Acidic loops lie beside an exposed strand and a partly hydrophobic helical face at this site, so a binder has to meet charged groups, backbone and nonpolar side chains within one footprint. The target is general transcription and DNA repair factor IIH subunit TFB5 from Gibberella zeae, and the binder is an antibody Fv. All structures and binding outcomes here come from computation, and none has been measured.

Target sequence: MPRAIRGVLIECDPSIKSIIVSIDSANHDYIIEDLDDERVVVKENMVSMLKAKLEDRLKENLPPEEESGSE

Starting design: VH: EVQLVQSGAEVKKPGASVKVSCKASGYTFTVYEMHWVRQAPGQGLEWIGGILIALDVPIYRRKFQGRVTMTADTSTSTVYMELSSLRSEDTAVYYCARLSYSSLDYWGQGTLVTVSS VL: DVQVTQSPSSLSASVGDRVTITCRSSQSLLTSSGKNYLSWYLHKPGKAPQLLIYEASKRASGVPDRFSGSGSGTDFTLTISSLQPEDFATYYCMQNLATPFTFGQGTKVEIK

Backbone model:
Amino acid sequence: MPRAIRGVLIECDPSIKSIIVSIDSANHDYIIEDLDDERVVVKENMVSMLKAKLEDRLKENLPPEEESGSE
Amino acid sequence: EVQLVQSGAEVKKPGASVKVSCKASGYTFTVYEMHWVRQAPGQGLEWIGGILIALDVPIYRRKFQGRVTMTADTSTSTVYMELSSLRSEDTAVYYCARLSYSSLDYWGQGTLVTVSS
Amino acid sequence: DVQVTQSPSSLSASVGDRVTITCRSSQSLLTSSGKNYLSWYLHKPGKAPQLLIYEASKRASGVPDRFSGSGSGTDFTLTISSLQPEDFATYYCMQNLATPFTFGQGTKVEIK
């Protein structure tokens, strides 16, 4: 049975799902199928690039480094 | 059938590190996020962070940023949480829990970490 | 960050009583898909937390019919229609719309 693209099913929280959809929106390079608010199938061969893009987007949302709370 | 089995209790001194394991079975490990929640004595539940295993992307609560590392080993279906620079207030029961159906549906049995001088 | 606040902090009730616990979120937990990212957990000393209700109103597998969840947006309720001896525990709501995931402070239910 022929297969065009191998997919990886991911179920994640909606905030992360939203970021993945945002990353894909430019050129549709990553998502095979957007199932619902929590689930997405991504191209297996794009997992490493998607990881990098997601980590960059999460770093952008961090405030400047500050000392964590202490007693 | 879904099971999350955690490593045993730990006793640590201030300034040390602890690494707690969570071995999953009964489902496709890489599909779901794994999260860590703790409860200190007399306190409520506190979310520490989680890891999106398929992409190997951890997400930490800000107060733990810089002290916590979450990793996954897909060959053993095991998630690890390492907490460094331990303080007495880190004494707690630490739970792993799977995110599914928009909720934490299965939980590990908990690992007591005691930090005392 | 999204905050969730429970009320009351504790209560005492008799077996057979109807018990109501509320959870209020600082932001709406309802998405355009019609889902509310609010869940309820039961926690007994020495045991792992147990999921009771997900998506505000859906009962988890194996959870008795006496547990029900309601509400949408920012205001949510857990109801135990007829309290049983095994229901004494601490109950938590949690939002997971956005990280950091946040729990309410807990509601301790004591049976008298």
């Amino acid at each position: 049975m022929p297969r065009a693209i191998r997919g990886v099913l991911i179920e994640c929280d909606p905030s992360i799902k939203s970021i993945i959809v945002s990353i894909d929106s430019a050129n549709h390079d990553y998502i095979i199928e957007d199932l619902d608010d929590e689930r997405v199938v991504v191209k297996e061969n794009m997992v490493s690039m998607l990881k990098a893009k997601l980590e960059d987007r999460l770093k952008e949302n961090l405030p400047p480094e500050e000392e964590s709370g202490s007693e | 059938e879904v099971q999350l089995v955690q490593s045993g209790a730990e006793v640590k001194k201030p300034g040390a590190s602890v690494k707690v394991s969570c071995k999953a079975s009964g489902y496709t490990f890489t599909v779901y996020e794994m999260h860590w929640v703790r409860q200190a004595p007399g306190q409520g539940l506190e979310w520490i962070g989680g890891i999106l295993i398929a992409l190997d992307v951890p997400i930490y609560r800000r107060k733990f940023q810089g002290r916590v590392t979450m990793t996954a080993d897909t060959s053993t279906s095991t998630v690890y949480m390492e907490l460094s620079s331990l303080r007495s207030e880190d004494t707690a029961v630490y739970y792993c829990a799977r995110l599914s159906y928009s909720s934490l549906d299965y939980w590990g049995q908990g690992t007591l970490v005691t930090v005392s001088s | 960050d999204v905050q969730v606040t429970q009320s009351p902090s504790s209560l005492s009730a008799s077996v057979g009583d109807r018990v109501t616990i509320t959870c209020r979120s600082s932001q709406s937990l309802l998405t355009s898909s019609g889902k509310n990212y609010l869940s309820w957990y039961l926690h007994k000393p020495g045991k792992a937390p147990q999921l009771l209700i997900y998506e505000a109103s859906k009962r988890a597998s194996g959870v008795p019919d006496r547990f029900s969840g309601s509400g949408s947006g920012t205001d949510f309720t857990l109801t135990i229609s007829s309290l049983q001896p095994e229901d004494f525990a601490t109950y938590y709501c949690m939002q997971n719309l956005a990280t950091p995931f946040t729990f309410g402070q807990g509601t301790k239910v004591e049976i008298k």

Numbering is sequential along each chain, and residues with no heavy-chain or light-chain label belong to the target. At the start, heavy-chain CDR-H1 lies along the strand at Leu9 and Glu11, CDR-H2 covers Ile10 and the helix around Lys51, and light-chain CDR-L1 meets Asp37 and Glu38. Each candidate is made from, and compared with, the best design so far, called the baseline.

Light-chain Thr99Ser leaves predicted binding essentially unchanged. This CDR-L3 threonine only grazes Asp13 and Ser15, and serine still brushes Ser15, so the methyl group seems to matter little in this setting. The baseline keeps threonine.

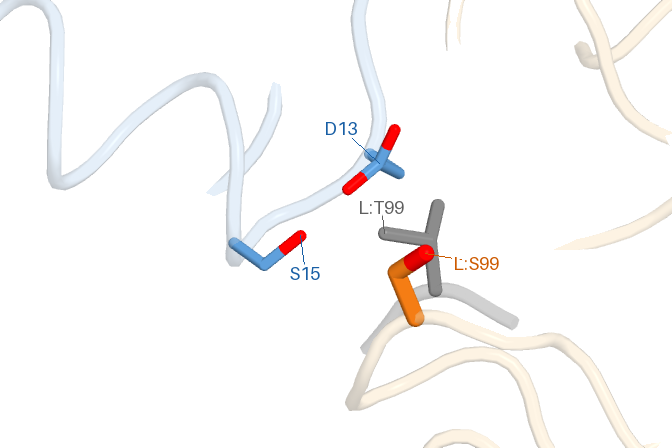
Light-chain Thr99Ser is shown near Asp13 and Ser15, with the old side chain gray, the new one orange and target residues blue. Only one of the repeated predictions is pictured each time, with dashes for its possible hydrogen bonds; some don't hold up in repeat predictions, and the text doesn't count them.

With heavy-chain Val31Leu, computed binding goes down sharply. Valine rests against Leu9 and makes a backbone-to-backbone hydrogen bond with Glu11, whereas the leucine candidate cannot be placed reliably on the target. The longer side chain may not fit where the backbones approach so closely.

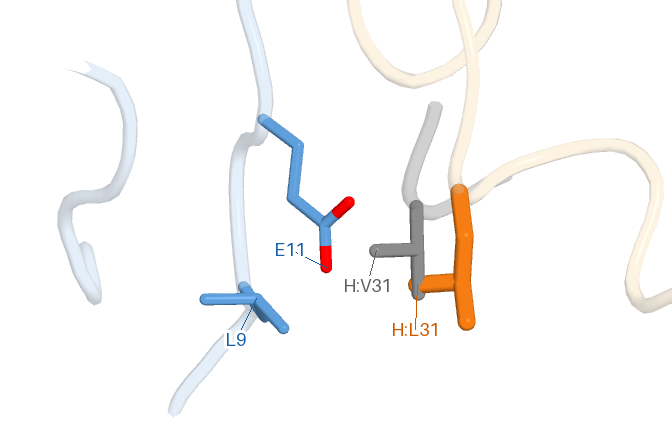
Heavy-chain Val31Leu is shown with Leu9 and Glu11.

Heavy-chain Pro58Thr probably reduces predicted binding. Proline lightly touches Glu55, threonine makes no lasting contact, and neighboring heavy-chain Val57 loses its packing against Glu55. Although contacts appear elsewhere, the rigid proline may help hold CDR-H2 in shape.

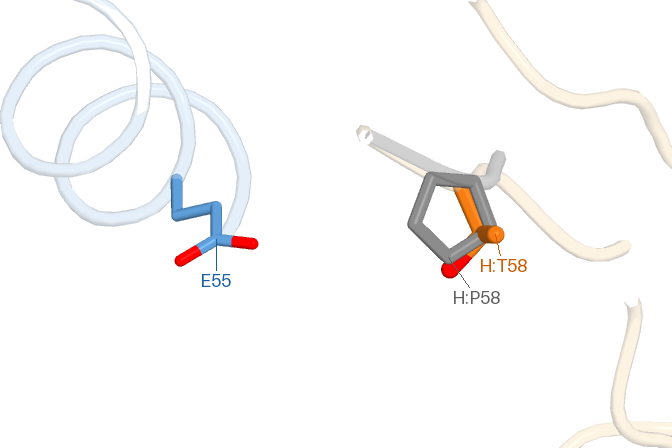
Heavy-chain Pro58Thr is shown beside Glu55.

After light-chain Ser33Tyr, predicted binding is weaker. The serine's hydrogen bond to Asp37 gives way to ring packing against Asp36 and Asp37, and light-chain Tyr37 no longer lies against Glu38. A small hydrogen-bond donor appears to suit these carboxylates better than a bulky ring.

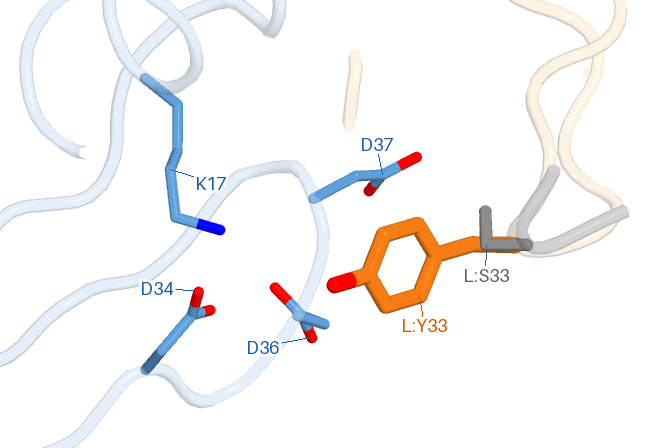
Light-chain Ser33Tyr is shown near Asp36 and Asp37.

Heavy-chain Glu33Met, heavy-chain Leu99Ile and light-chain Thr99Lys together make predicted binding much stronger, and this candidate becomes the baseline. The glutamate hydrogen-bonds to the backbone of Asp13 but puts a negative charge near its carboxylate. Methionine gives up both the bond and the charge while staying against Cys12. In CDR-H3, isoleucine only skims Asp13 where leucine presses on it, and the light-chain lysine forms a salt bridge with Asp13. Relief of charge repulsion is a plausible cause, but this candidate cannot separate the three mutations.

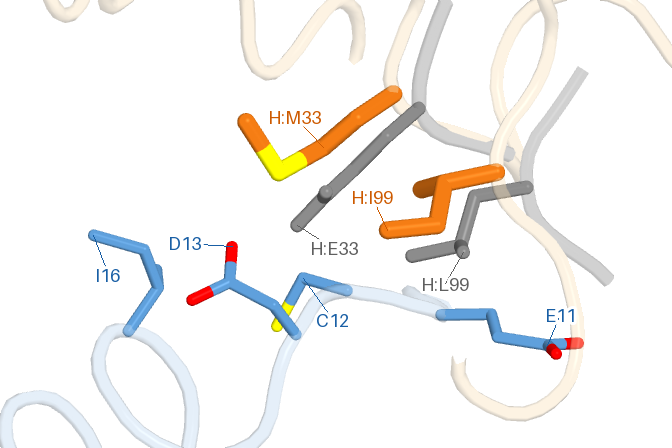
Heavy-chain Glu33Met and Leu99Ile are shown with Glu11, Cys12, Asp13 and Ile16.

Combining heavy-chain Ser103Asp with light-chain Thr31Ser and Lys99Leu leaves predicted binding about level, so the baseline stands. Heavy-chain position 103 has no stable contact either way, and the new light-chain serine just reaches Asp37. Leucine trades the Asp13 salt bridge for packing against Leu62, while CDR-H3 loses hydrogen bonds to Glu11. Gains and losses may cancel.

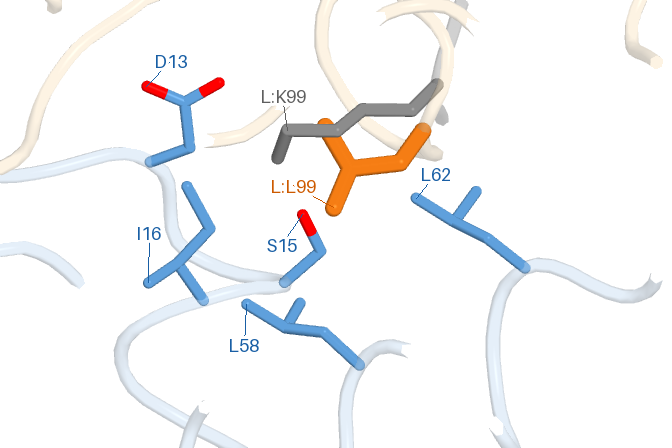
Light-chain Lys99Leu is shown with Asp13, Ile16 and Leu62.

Light-chain Tyr37Phe reduces predicted binding. The ring still lies against Pro14 and Glu38, but without the hydroxyl it cannot hydrogen-bond to Glu38. Because the packing survives, that bond is the likeliest source of the difference.

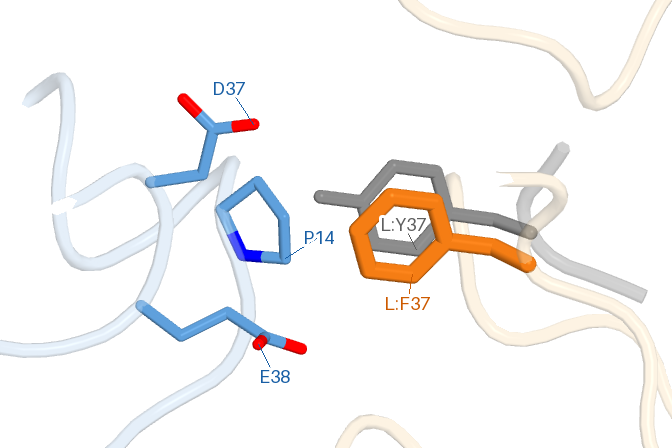
Light-chain Tyr37Phe is shown with Pro14, Asp37 and Glu38.

For heavy-chain Asp56Trp, predicted binding is far weaker. Tryptophan keeps the backbone hydrogen bond to Lys51 and lies against that lysine, but the salt bridge is gone. Added nonpolar surface apparently cannot replace the charge pair.

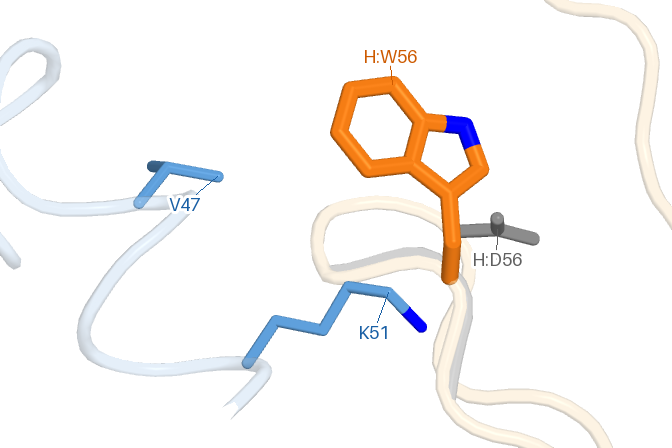
Heavy-chain Asp56Trp is shown with Val47 and Lys51.

With light-chain Lys99Val, computed binding holds roughly steady and the baseline stays. Valine gives up the Asp13 salt bridge and contacts Ile16, while heavy-chain His35 gains a hydrogen bond to Asp13. The salt bridge therefore looks dispensable, perhaps because the aspartate finds another partner.

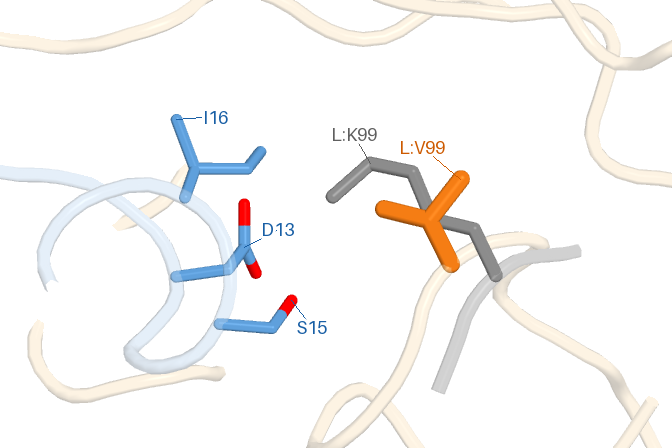
Light-chain Lys99Val is shown with Asp13, Ser15 and Ile16.

Light-chain Lys99Thr slightly improves predicted binding and is carried forward. Like valine, threonine exchanges the salt bridge for contact with Ile16. In both candidates heavy-chain His35 bonds to Asp13, and heavy-chain Met33 reaches Ile16 and pairs its backbone with Glu11, so the contacts do not explain threonine's small edge. Since this restores the starting residue, the earlier large gain belongs to heavy-chain Glu33Met and Leu99Ile, singly or together.

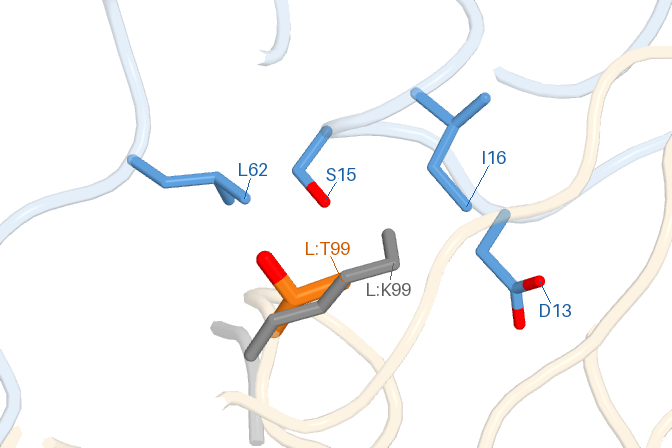
Light-chain Lys99Thr is shown with Asp13, Ser15, Ile16 and Leu62.

Heavy-chain Val57Asp sends computed binding steeply down. Valine sits against Lys51, Leu54 and Glu55 on the helix, and the aspartate candidate has no dependable bound arrangement. A carboxylate is probably costly to bury next to a leucine and a glutamate.

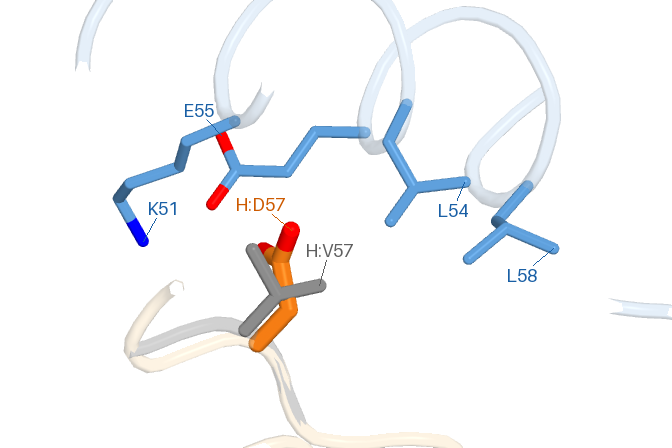
Heavy-chain Val57Asp is shown with Lys51, Leu54, Glu55 and Leu58.

With heavy-chain Leu55Tyr, predicted binding is greatly reduced. Tyrosine keeps the leucine's contacts with Ile10, Val47 and Leu50 and extends to Lys51 and Leu54. However, heavy-chain Ala54 comes off Ile10 and heavy-chain Val57 comes off Glu55. The larger ring seems to make its extra contacts by displacing its neighbors.

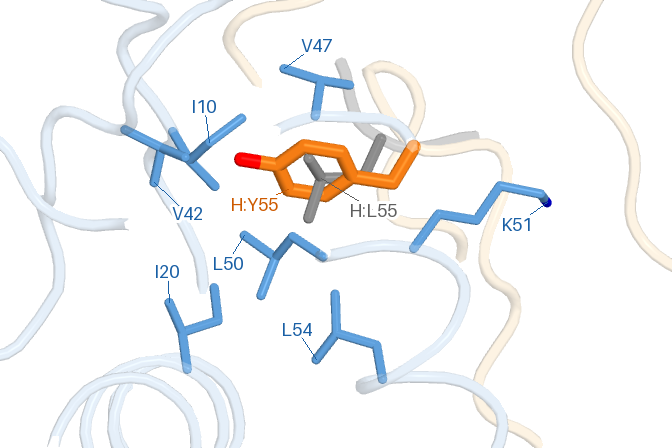
Heavy-chain Leu55Tyr is shown among Ile10, Val47, Leu50, Lys51 and Leu54.

Light-chain Lys35His makes predicted binding weaker. Lysine forms a salt bridge with Glu38, whereas the shorter, mostly neutral histidine only brushes Asp37. Light-chain Tyr37 also loses its hydrogen bond to Glu38, which again suggests that this carboxylate needs its light-chain partners.

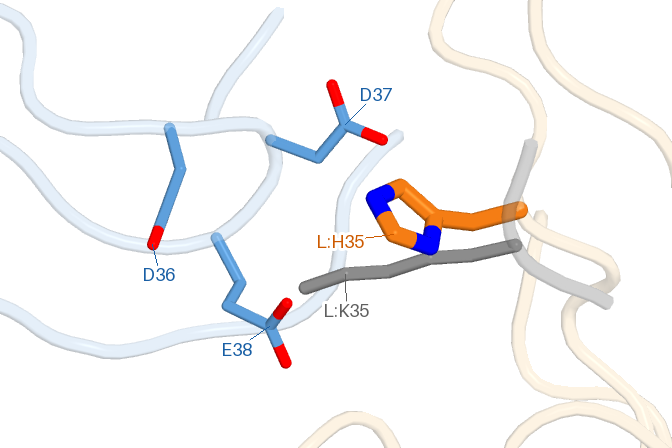
Light-chain Lys35His is shown with Asp36, Asp37 and Glu38.

When heavy-chain Glu33Met's methionine is changed again, as Met33Gln, alongside heavy-chain Ala54Val and light-chain Asn96Ser, predicted binding is much weaker. Glutamine stays on Cys12 and bonds to the Glu11 backbone but leaves Ile16. Valine adds Val8 to the alanine's contact with Ile10, and serine loses the asparagine's hydrogen bond to Asp13. Heavy-chain Val31 and Tyr32 also lose their hold on the strand. That loosening may explain the drop, though no single mutation can be blamed.

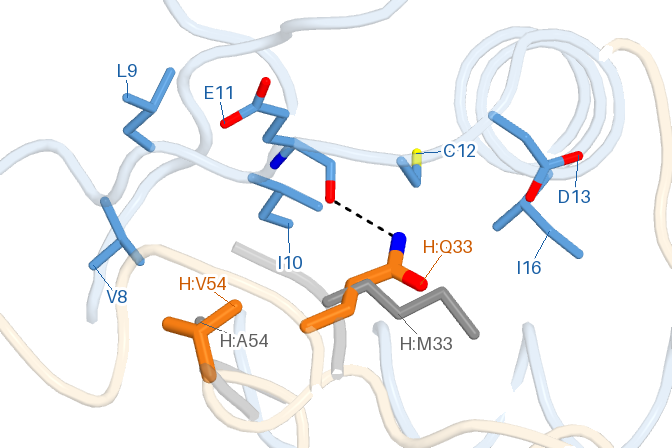
Heavy-chain Met33Gln and Ala54Val are shown with Val8, Ile10, Glu11, Cys12 and Ile16.

Heavy-chain Thr30Ile leaves predicted binding about the same and is not kept. Threonine is only marginally in contact with Leu9, and isoleucine finds no consistent partner, as expected at the rim of an interface.

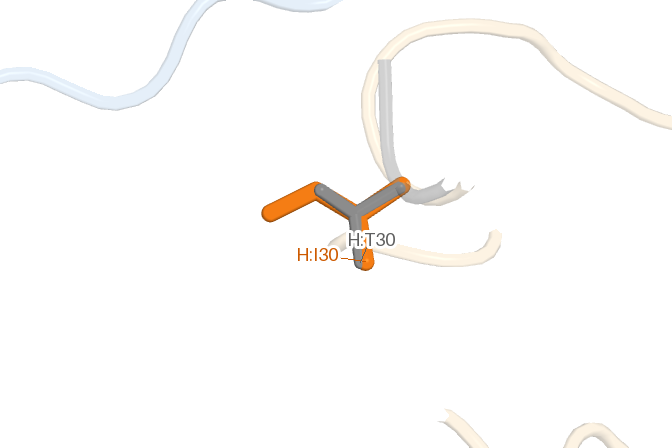
Heavy-chain Thr30Ile is shown with no target residue close enough to draw.

After heavy-chain Leu52Lys, computed binding goes far down. Leucine lies against Cys12 and Ile16 in this baseline, and with lysine no convincing complex emerges. The likely cost is placing a charge in a nonpolar patch.

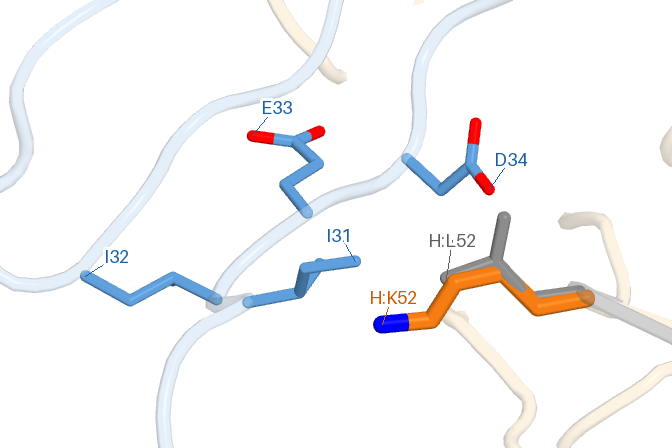
Heavy-chain Leu52Lys is shown with the old binder laid onto the new pose, near target Ile31, Ile32, Glu33 and Asp34.

With heavy-chain Ser103Glu, predicted binding is improved, and the candidate becomes the baseline. Neither side chain holds a contact with the target. Nearby in CDR-H3, heavy-chain Tyr101 gains packing against Glu11 and Cys12, and heavy-chain Leu52 returns to Ile10, while heavy-chain Met33 and His35 lose their links to Glu11, Ile16 and Asp13. The effect may be indirect, through the seating of the loop, but the contacts do not settle it. Aspartate here brought no gain in an earlier combination, so charge alone is not an established cause.

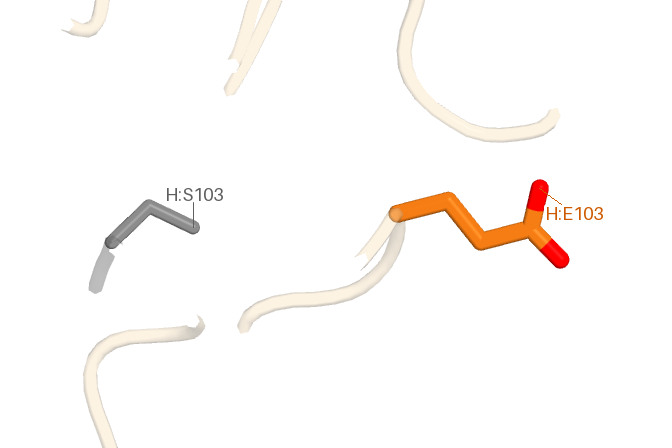
Heavy-chain Ser103Glu is shown with the old binder laid onto the new pose and no target residue close enough to draw.

Light-chain Thr99Leu makes predicted binding far weaker. In this baseline threonine hydrogen-bonds to Asp13 through both backbone and side chain. Leucine offers only packing against Asp13 and Ile16, and heavy-chain Tyr101 comes away from Glu11 and Cys12. Valine, and leucine in a combination, are tolerated here in an earlier baseline, so the penalty probably depends on the current arrangement around Asp13.

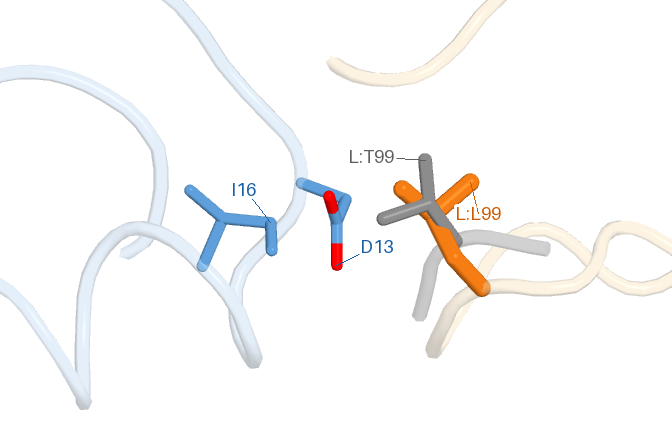
Light-chain Thr99Leu is shown with Asp13 and Ile16.

The best design overall carries heavy-chain Glu33Met, Leu99Ile and Ser103Glu with the original light chain. Its predicted binding is far stronger than that of the starting design, and its interface is modelled with confidence.

Final design: VH: EVQLVQSGAEVKKPGASVKVSCKASGYTFTVYMMHWVRQAPGQGLEWIGGILIALDVPIYRRKFQGRVTMTADTSTSTVYMELSSLRSEDTAVYYCARISYSELDYWGQGTLVTVSS VL: DVQVTQSPSSLSASVGDRVTITCRSSQSLLTSSGKNYLSWYLHKPGKAPQLLIYEASKRASGVPDRFSGSGSGTDFTLTISSLQPEDFATYYCMQNLATPFTFGQGTKVEIK

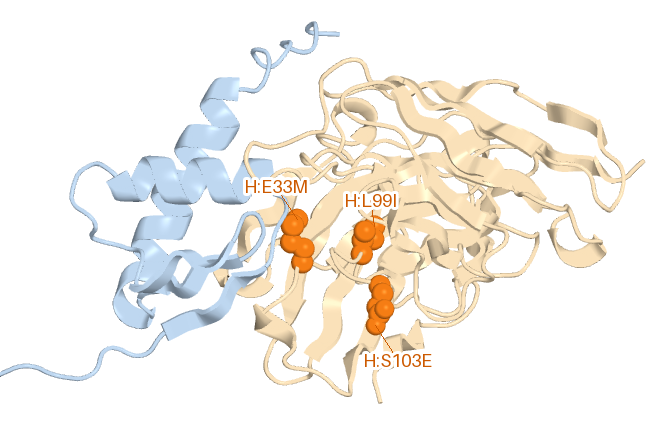
The final complex is shown with the target pale blue, the binder pale orange and the side chains that differ from the start as orange spheres.

The predictions favor a binder that covers Ile10 and the adjoining helix with aliphatic side chains, namely heavy-chain Leu52, Leu55 and Val57, while heavy-chain Asp56 pairs with Lys51. A compact heavy-chain Val31 suits the strand. At Asp37 and Glu38 they favor hydrogen-bond donors and a positive charge, supplied by light-chain Ser33, Tyr37 and Lys35. Around Asp13 they favor neutral heavy-chain Met33 together with heavy-chain Ile99, plus the small, polar light-chain Thr99, with heavy-chain Glu103 just outside the contact surface. They argue against charges in the hydrophobic patch, extra bulk at heavy-chain positions 31 and 55, and trading the polar partners of Lys51, Asp37 or Glu38 for packing alone.